Target, a bacterial SCP2 domain-containing protein: MRFLTAEWVDALDAALDAAHDVAEATRGIELVVQQEIHFAPEGDSAFHMSFQRGRVSARHGRHAEPDICFSQDYDTAVAIATGRLSAQTAFLQHRLRVQGDVVRLLEYQGALARVADVFAQLRENTEY

Starting binder: SKKLSPAQKEEVKKRLLLGAPFLYQMMWSGRPSKKGGKKDKEFQKELKKEQKEAKKSQKEALKILKEAQ

Co-folded model of the target and the binder:
Amino acid sequence: MRFLTAEWVDALDAALDAAHDVAEATRGIELVVQQEIHFAPEGDSAFHMSFQRGRVSARHGRHAEPDICFSQDYDTAVAIATGRLSAQTAFLQHRLRVQGDVVRLLEYQGALARVADVFAQLRENTEY
Amino acid sequence: SKKLSPAQKEEVKKRLLLGAPFLYQMMWSGRPSKKGGKKDKEFQKELKKEQKEAKKSQKEALKILKEAQ
Repeated sequence: MRFLTAEWVDALDAALDAAHDVAEATRGIELVVQQEIHFAPEGDSAFHMSFQRGRVSARHGRHAEPDICFSQDYDTAVAIATGRLSAQTAFLQHRLRVQGDVVRLLEYQGALARVADVFAQLRENTEY
Repeated sequence: SKKLSPAQKEEVKKRLLLGAPFLYQMMWSGRPSKKGGKKDKEFQKELKKEQKEAKKSQKEALKILKEAQ
């Protein structure tokens, strides 16, 4: 499945739903994290992850009221995901934009780190 | 009190925002692959360095906010 397509987001949602350790780690948080992707092969797109006190979902499209939004070009997203560019470097070069409630995002960083295992699971079946 | 100068507000925002890219990176990259080879190991070493810098920046920003109260 190709990176950041609707199919990829659906696979992410299914993997999040199945991850018991993510559910346990995120019981204390409510957060909506949106990703805006520009210049993808099929045009501009977006998806968002919703954390609802242990329920974690991913949906294609924009959320009405995201708490935080990451914005980047598709090429930047691929470079970060494939280890050719760090997200910090992308941010400092203005290739990754961050808007919203950064303090709340950082307060939840320990719990959100559990999501990393789900993304690692998807990488084996992801085409970049 | 929330009496931060414009320069202090910008410094705090900058330091906290460095932490957000690190969390974003962890979400996208996941755990290091045992099959990643030389390039993956070098990338993970770079990420650890950036994590240390981001945590230091977060602590400094929280210190500024705490002192403003």

The site comprised the target's mostly helical stretch from I80 to R123 and neighboring strand residues, including Q35, M49, F70 and Q72. All complexes were modeled, and the binding outcomes are predictions drawn from them, not measurements. Each mutant was compared with the baseline, the best design so far. At first that was the starting binder, which could not be placed reliably on the target.

The predicted effect of Y24F, in the binder's first helix, was neutral. The new ring lay against target Q35, F70, I80 and L96, a largely nonpolar patch suited to an aromatic group. With the baseline unplaced, the role of the removed hydroxyl could not be judged.

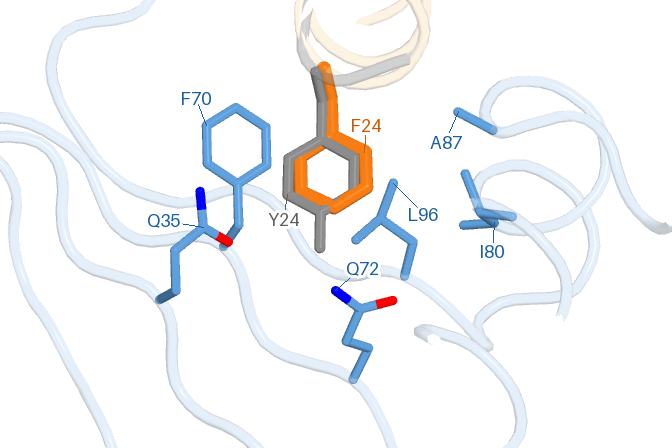
Y24F near target Q35, F70, I80 and L96, with the old side chain in gray, the new one in orange and target residues in blue. In every panel, a dashed line is a polar contact in that particular model; a bond that most other predictions lack is treated as absent in the text.

With Y24F+G30Y, the binder was predicted to grip the target worse. Neither design had a dependable pose, so contacts offered no explanation. Since Y24F alone had been neutral, suspicion fell on the tyrosine in the loop after the first helix, or on the pairing.

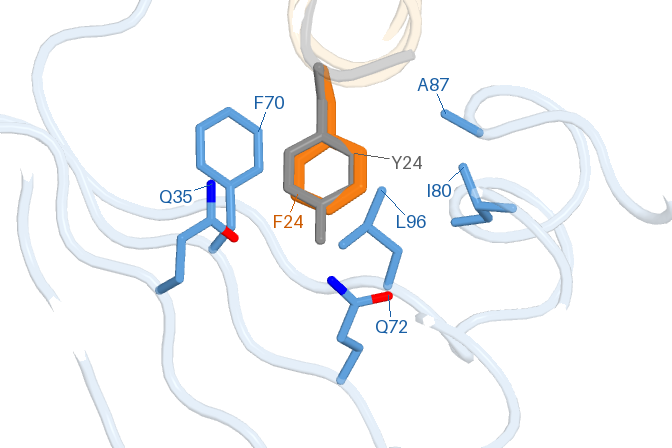
The Y24F edit of the pair, with target Q35, F70, I80 and L96.

The W28F mutant's predicted engagement with the target stayed about the same. At the end of the first helix, F28 rested against target Q35, M49 and F119. The smaller ring found nonpolar company, but the starting binder remained the baseline.

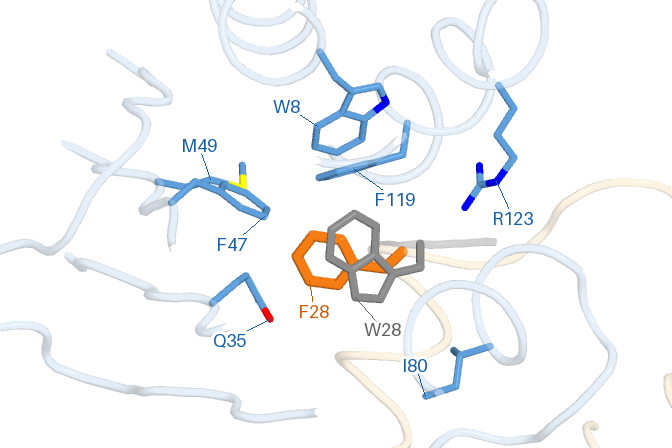
W28F with target Q35, M49 and F119.

Applied to the baseline, E46N was predicted to be binding-neutral. It removed a negative charge from the second helix, and the binder's placement remained uncertain.

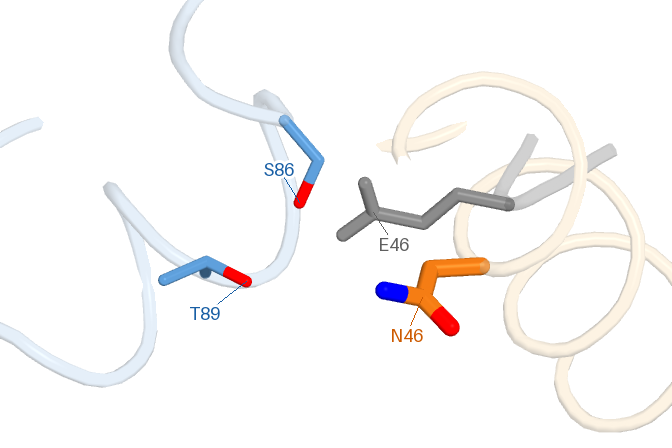
E46N with target S86 and T89.

S29G came out far better than the baseline in predicted binding. The binder now took a defined pose, in which the backbone of loop residue G29 hydrogen-bonded to target R123. Glycine can adopt backbone angles that are costly for serine, which may have let the loop turn against the target. S29G became the baseline.

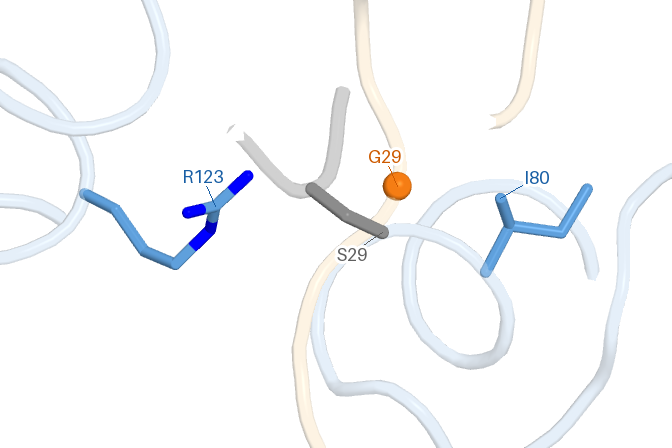
S29G with target I80 and R123.

The predicted effect of Q25T was strongly negative. From the first helix, Q25 had hydrogen-bonded to the backbone of target A87, and with threonine the binder lost its defined pose. Threonine is shorter and less comfortable in a helix, so it probably could not replace that anchor.

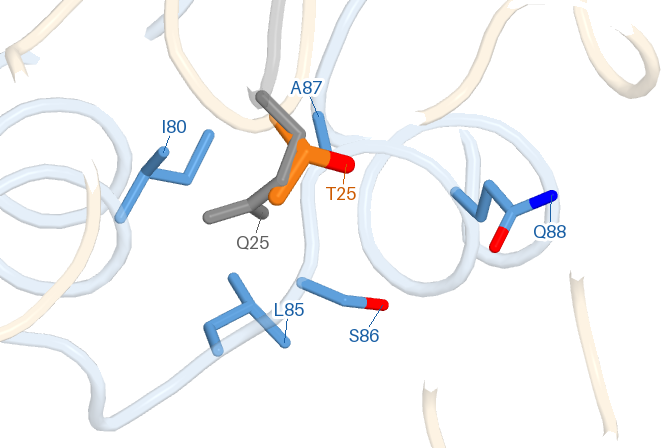
Q25T with target S86, A87 and Q88.

With L18Y, the modeled binder gripped the target worse. L18, in the first helix, had leaned on target F91, whereas tyrosine met Q88 and L92. Binder A20 lost target V98, binder L23 moved from L112 to L106, and binder W28 gained Q35. The bulky ring seemed to have nudged the whole helix into a poorer fit.

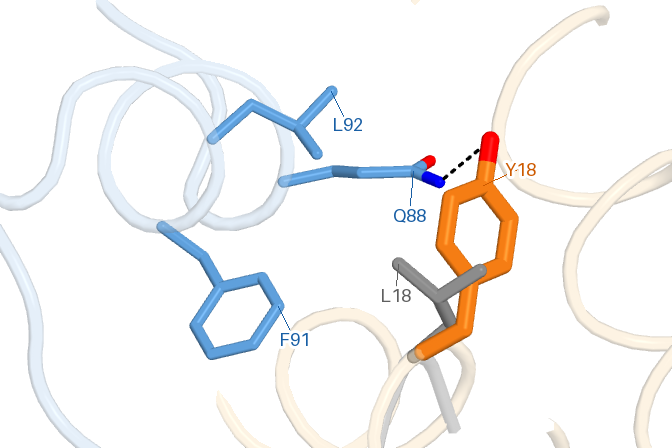
L18Y with target Q88, F91 and L92.

The W28F+G30Y mutant's predicted engagement intensified. F28 kept target M49 and F119 but gave up tryptophan's contacts with L12 and F47 and its backbone hydrogen bond to R123. Y30 retained glycine's backbone bond to target I80, lost the one to A81, and laid its side chain against T82 and G83. Binder R31 gained a salt bridge to target D117 and binder E53 a hydrogen bond to Q88, while binder P32 lost G83 and binder E50 lost T89.

Neither edit was tried alone on this baseline, so credit went to the pair. Both had appeared in earlier mutants without benefit, suggesting that they needed each other or G29. Both were carried forward with S29G.

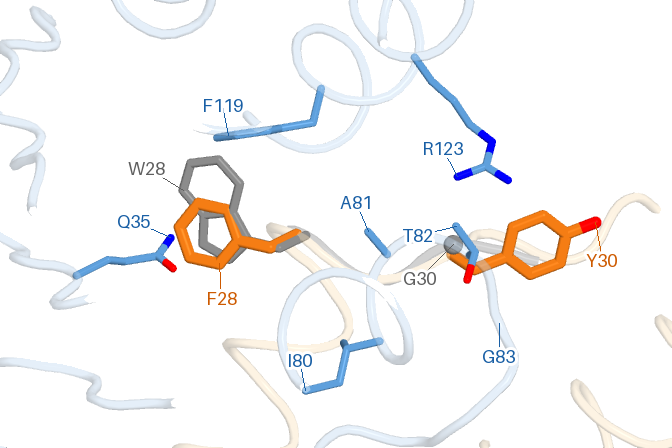
W28F+G30Y with target I80, T82, G83, F119 and R123.

Applied to the new baseline, L18I was neutral for predicted binding. Leucine had sat against target Q88 and F91, which isoleucine only grazed. Looser contact was tolerated here, hinting that tyrosine's problem had been its bulk.

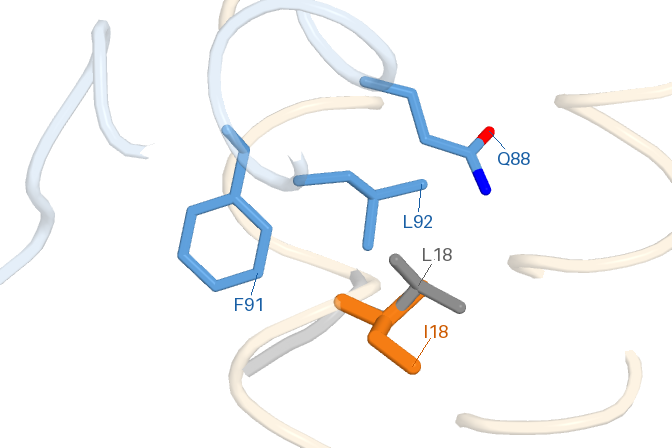
L18I with target Q88, F91 and L92.

E46Q came out equivalent to the baseline in predicted binding. Glutamate had only brushed target S86 and T89, while glutamine hydrogen-bonded to both, and binder E50 regained T89. Such bonds may gain little because they replace bonds to water.

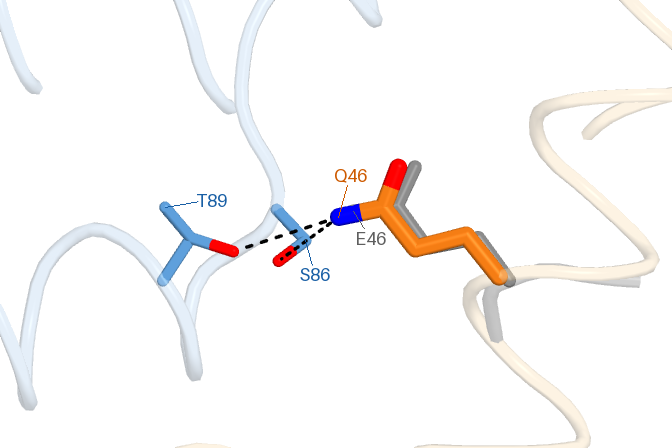
E46Q with target S86 and T89.

The predicted effect of A20S+L47V was negative. In the first helix, serine kept alanine's contact with target V98. In the second, valine lost leucine's faint touch on S86. Binder M26 gained target A113, and binder E53 lost its bond to Q88. A hydroxyl on a nonpolar surface or a weaker helix former could each have been costly, but the edits were not separated.

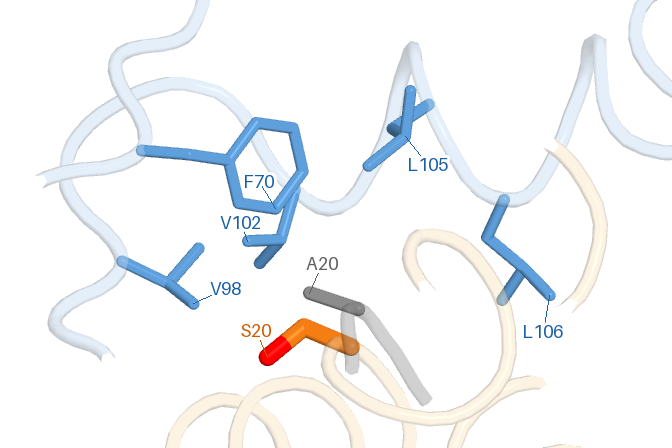
The A20S edit of the pair, with target F70, V98, V102 and L105.

With E50D, the predicted grip was about the same. Like glutamate, aspartate hydrogen-bonded to target S86 and rested against Q88. It added a bond to Q88, and binder E46 gained one to T89. Either acid appeared to suit this polar patch.

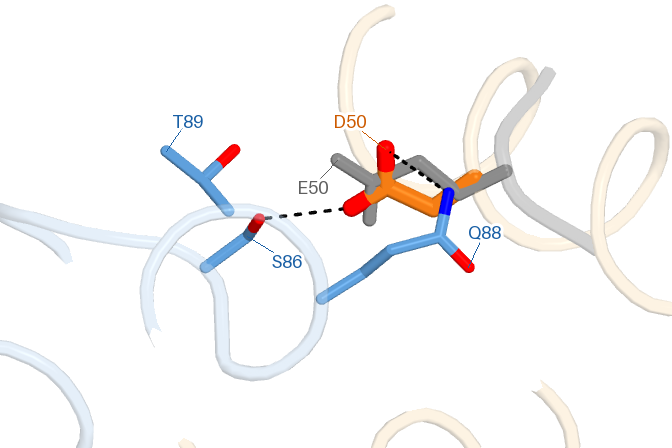
E50D with target S86, Q88 and T89.

The E53S mutant's predicted engagement held steady. Glutamate had reached from the second helix to hydrogen-bond with target Q88, while the short serine made no lasting contact. That bond was apparently dispensable.

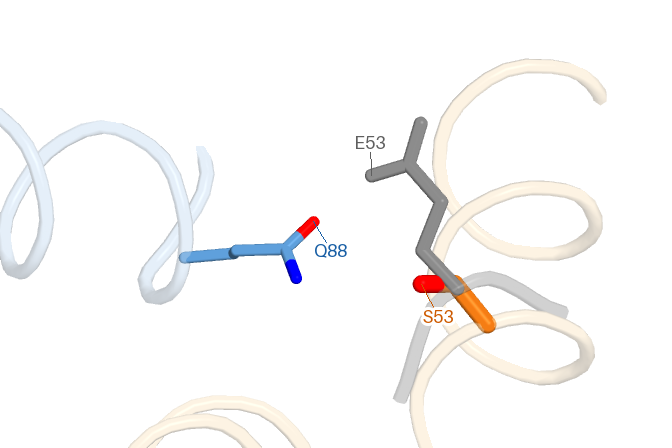
E53S with target Q88.

Applied to the baseline, L17R was predicted to be binding-neutral. Leucine, in the first helix, had touched target V98. Arginine lay against F91 instead, and binder L18 picked up L92. Arginine's long nonpolar stem may have stood in for leucine.

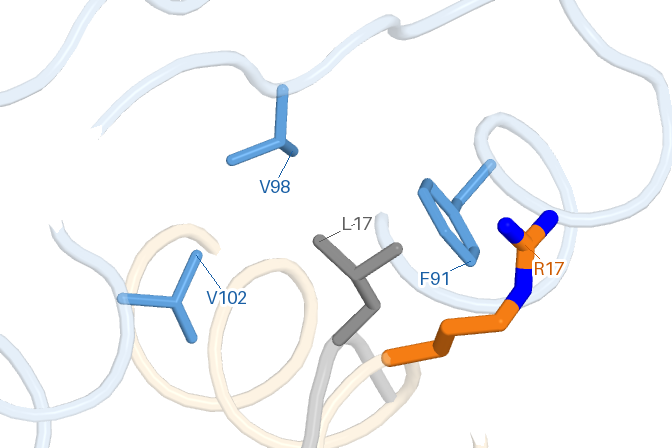
L17R with target F91, V98 and V102.

F43E came out far worse than the baseline in predicted binding. The phenylalanine had covered target loop residues G83, L85 and S86, and glutamate held no steady contact. Binder E50 and E53 also lost their contacts with target Q88. The ring had probably held the second helix against this loop, a job poorly suited to a charged group that prefers water.

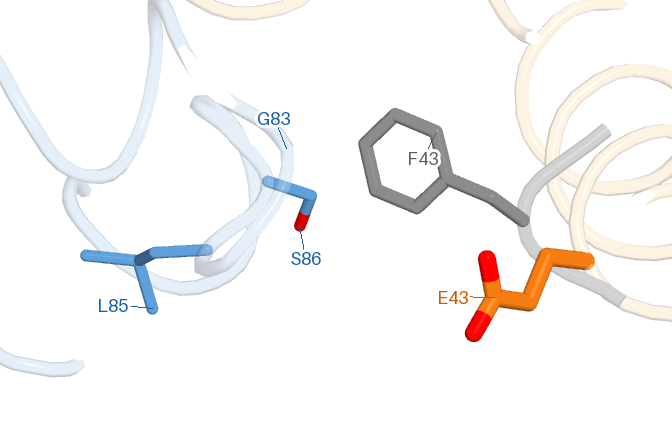
F43E with target G83, L85 and S86.

The predicted effect of P21S was strongly positive. Proline, within the first helix, had contacted target A87, Q88 and F91, and serine kept only F91. Binder L18 gained target L92, and binder E50 gained a backbone hydrogen bond to Q88 and a bond to T89. Binder A20 lost V98, and binder E53 lost Q88. These exchanges did not clearly explain so large a gain, though removing proline's rigid ring and restoring a backbone NH may have let the helix settle. P21S joined the baseline.

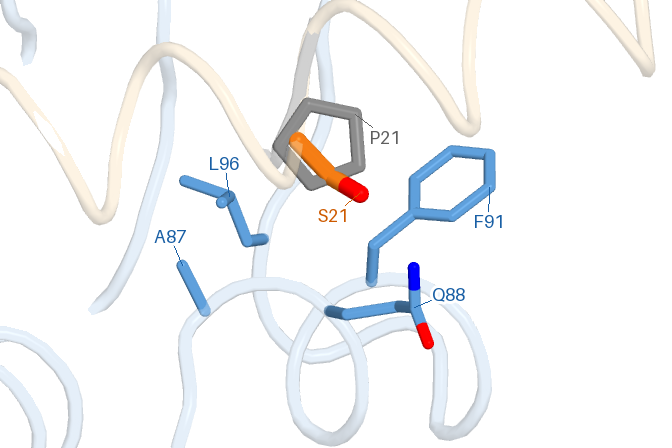
P21S with target A87, Q88 and F91.

With A20Y, the binder was predicted to grip the target far worse. Alanine had sat just within reach of target F70, V98, V102, L105 and L106. Tyrosine pressed against V102 and L105 and hydrogen-bonded to the V102 backbone, while binder Q25 gained a side contact with A87. Despite these additions, the ring was probably too large for the space beneath the helix.

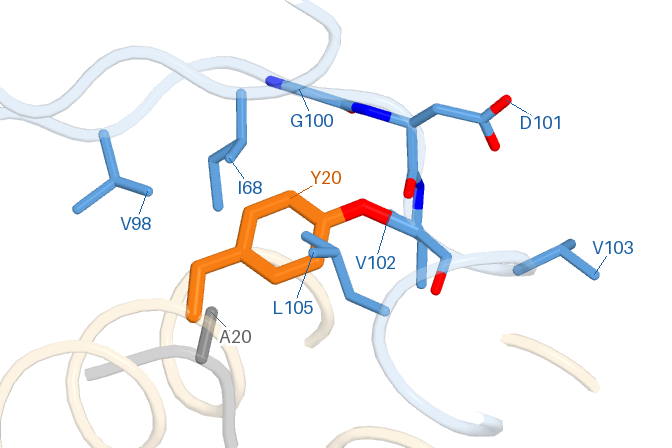
A20Y with target V98, V102 and L105.

The best design was P21S+W28F+S29G+G30Y, with a confidently modeled interface and far better predicted binding than the start.

Final binder: SKKLSPAQKEEVKKRLLLGASFLYQMMFGYRPSKKGGKKDKEFQKELKKEQKEAKKSQKEALKILKEAQ

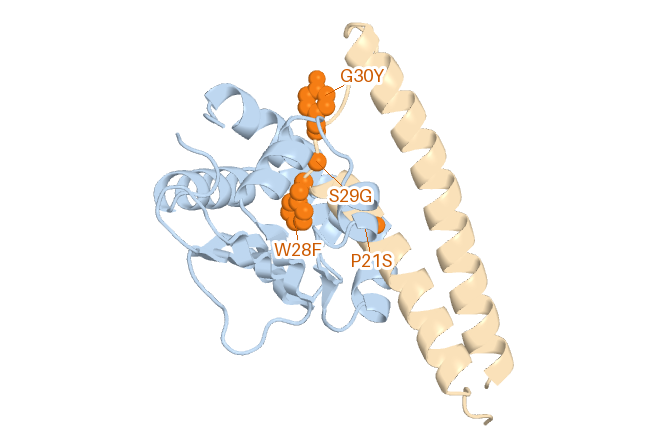
The whole final complex, with the target in pale blue, the binder in pale orange and side chains that differ from the start as orange spheres.

The predictions favored a first helix that presented nonpolar side chains to the target's hydrophobic surface. Binder L17 and L18 met target F91, L16 met L106, L23 and M27 met L112, and F28 met M49 and F119. Binder Y24 lay among target F70, I80 and L96 and hydrogen-bonded to Q35 and Q72. Of these, L16, L23 and M27 were never varied. This helix did best with a small alanine at 20, serine in place of proline at 21, and a glutamine at 25 able to reach the backbone of target A87.

In the binder's loop, the models favored glycine at 29, bonded to target R123, together with the F28 and Y30 pair, while R31 formed a salt bridge with target D117. On the second helix, they favored the nonpolar ring of F43 over target G83, L85 and S86. Binder positions 46, 50 and 53 tolerated the polar swaps tried, and extra hydrogen bonds there brought no clear gain.

The predictions argued against bulky tyrosine at binder positions 18 and 20, a short branched residue at 25, a negative charge at 43, and the A20S+L47V pair. Fit and backbone freedom appeared to matter more to this target than added contacts.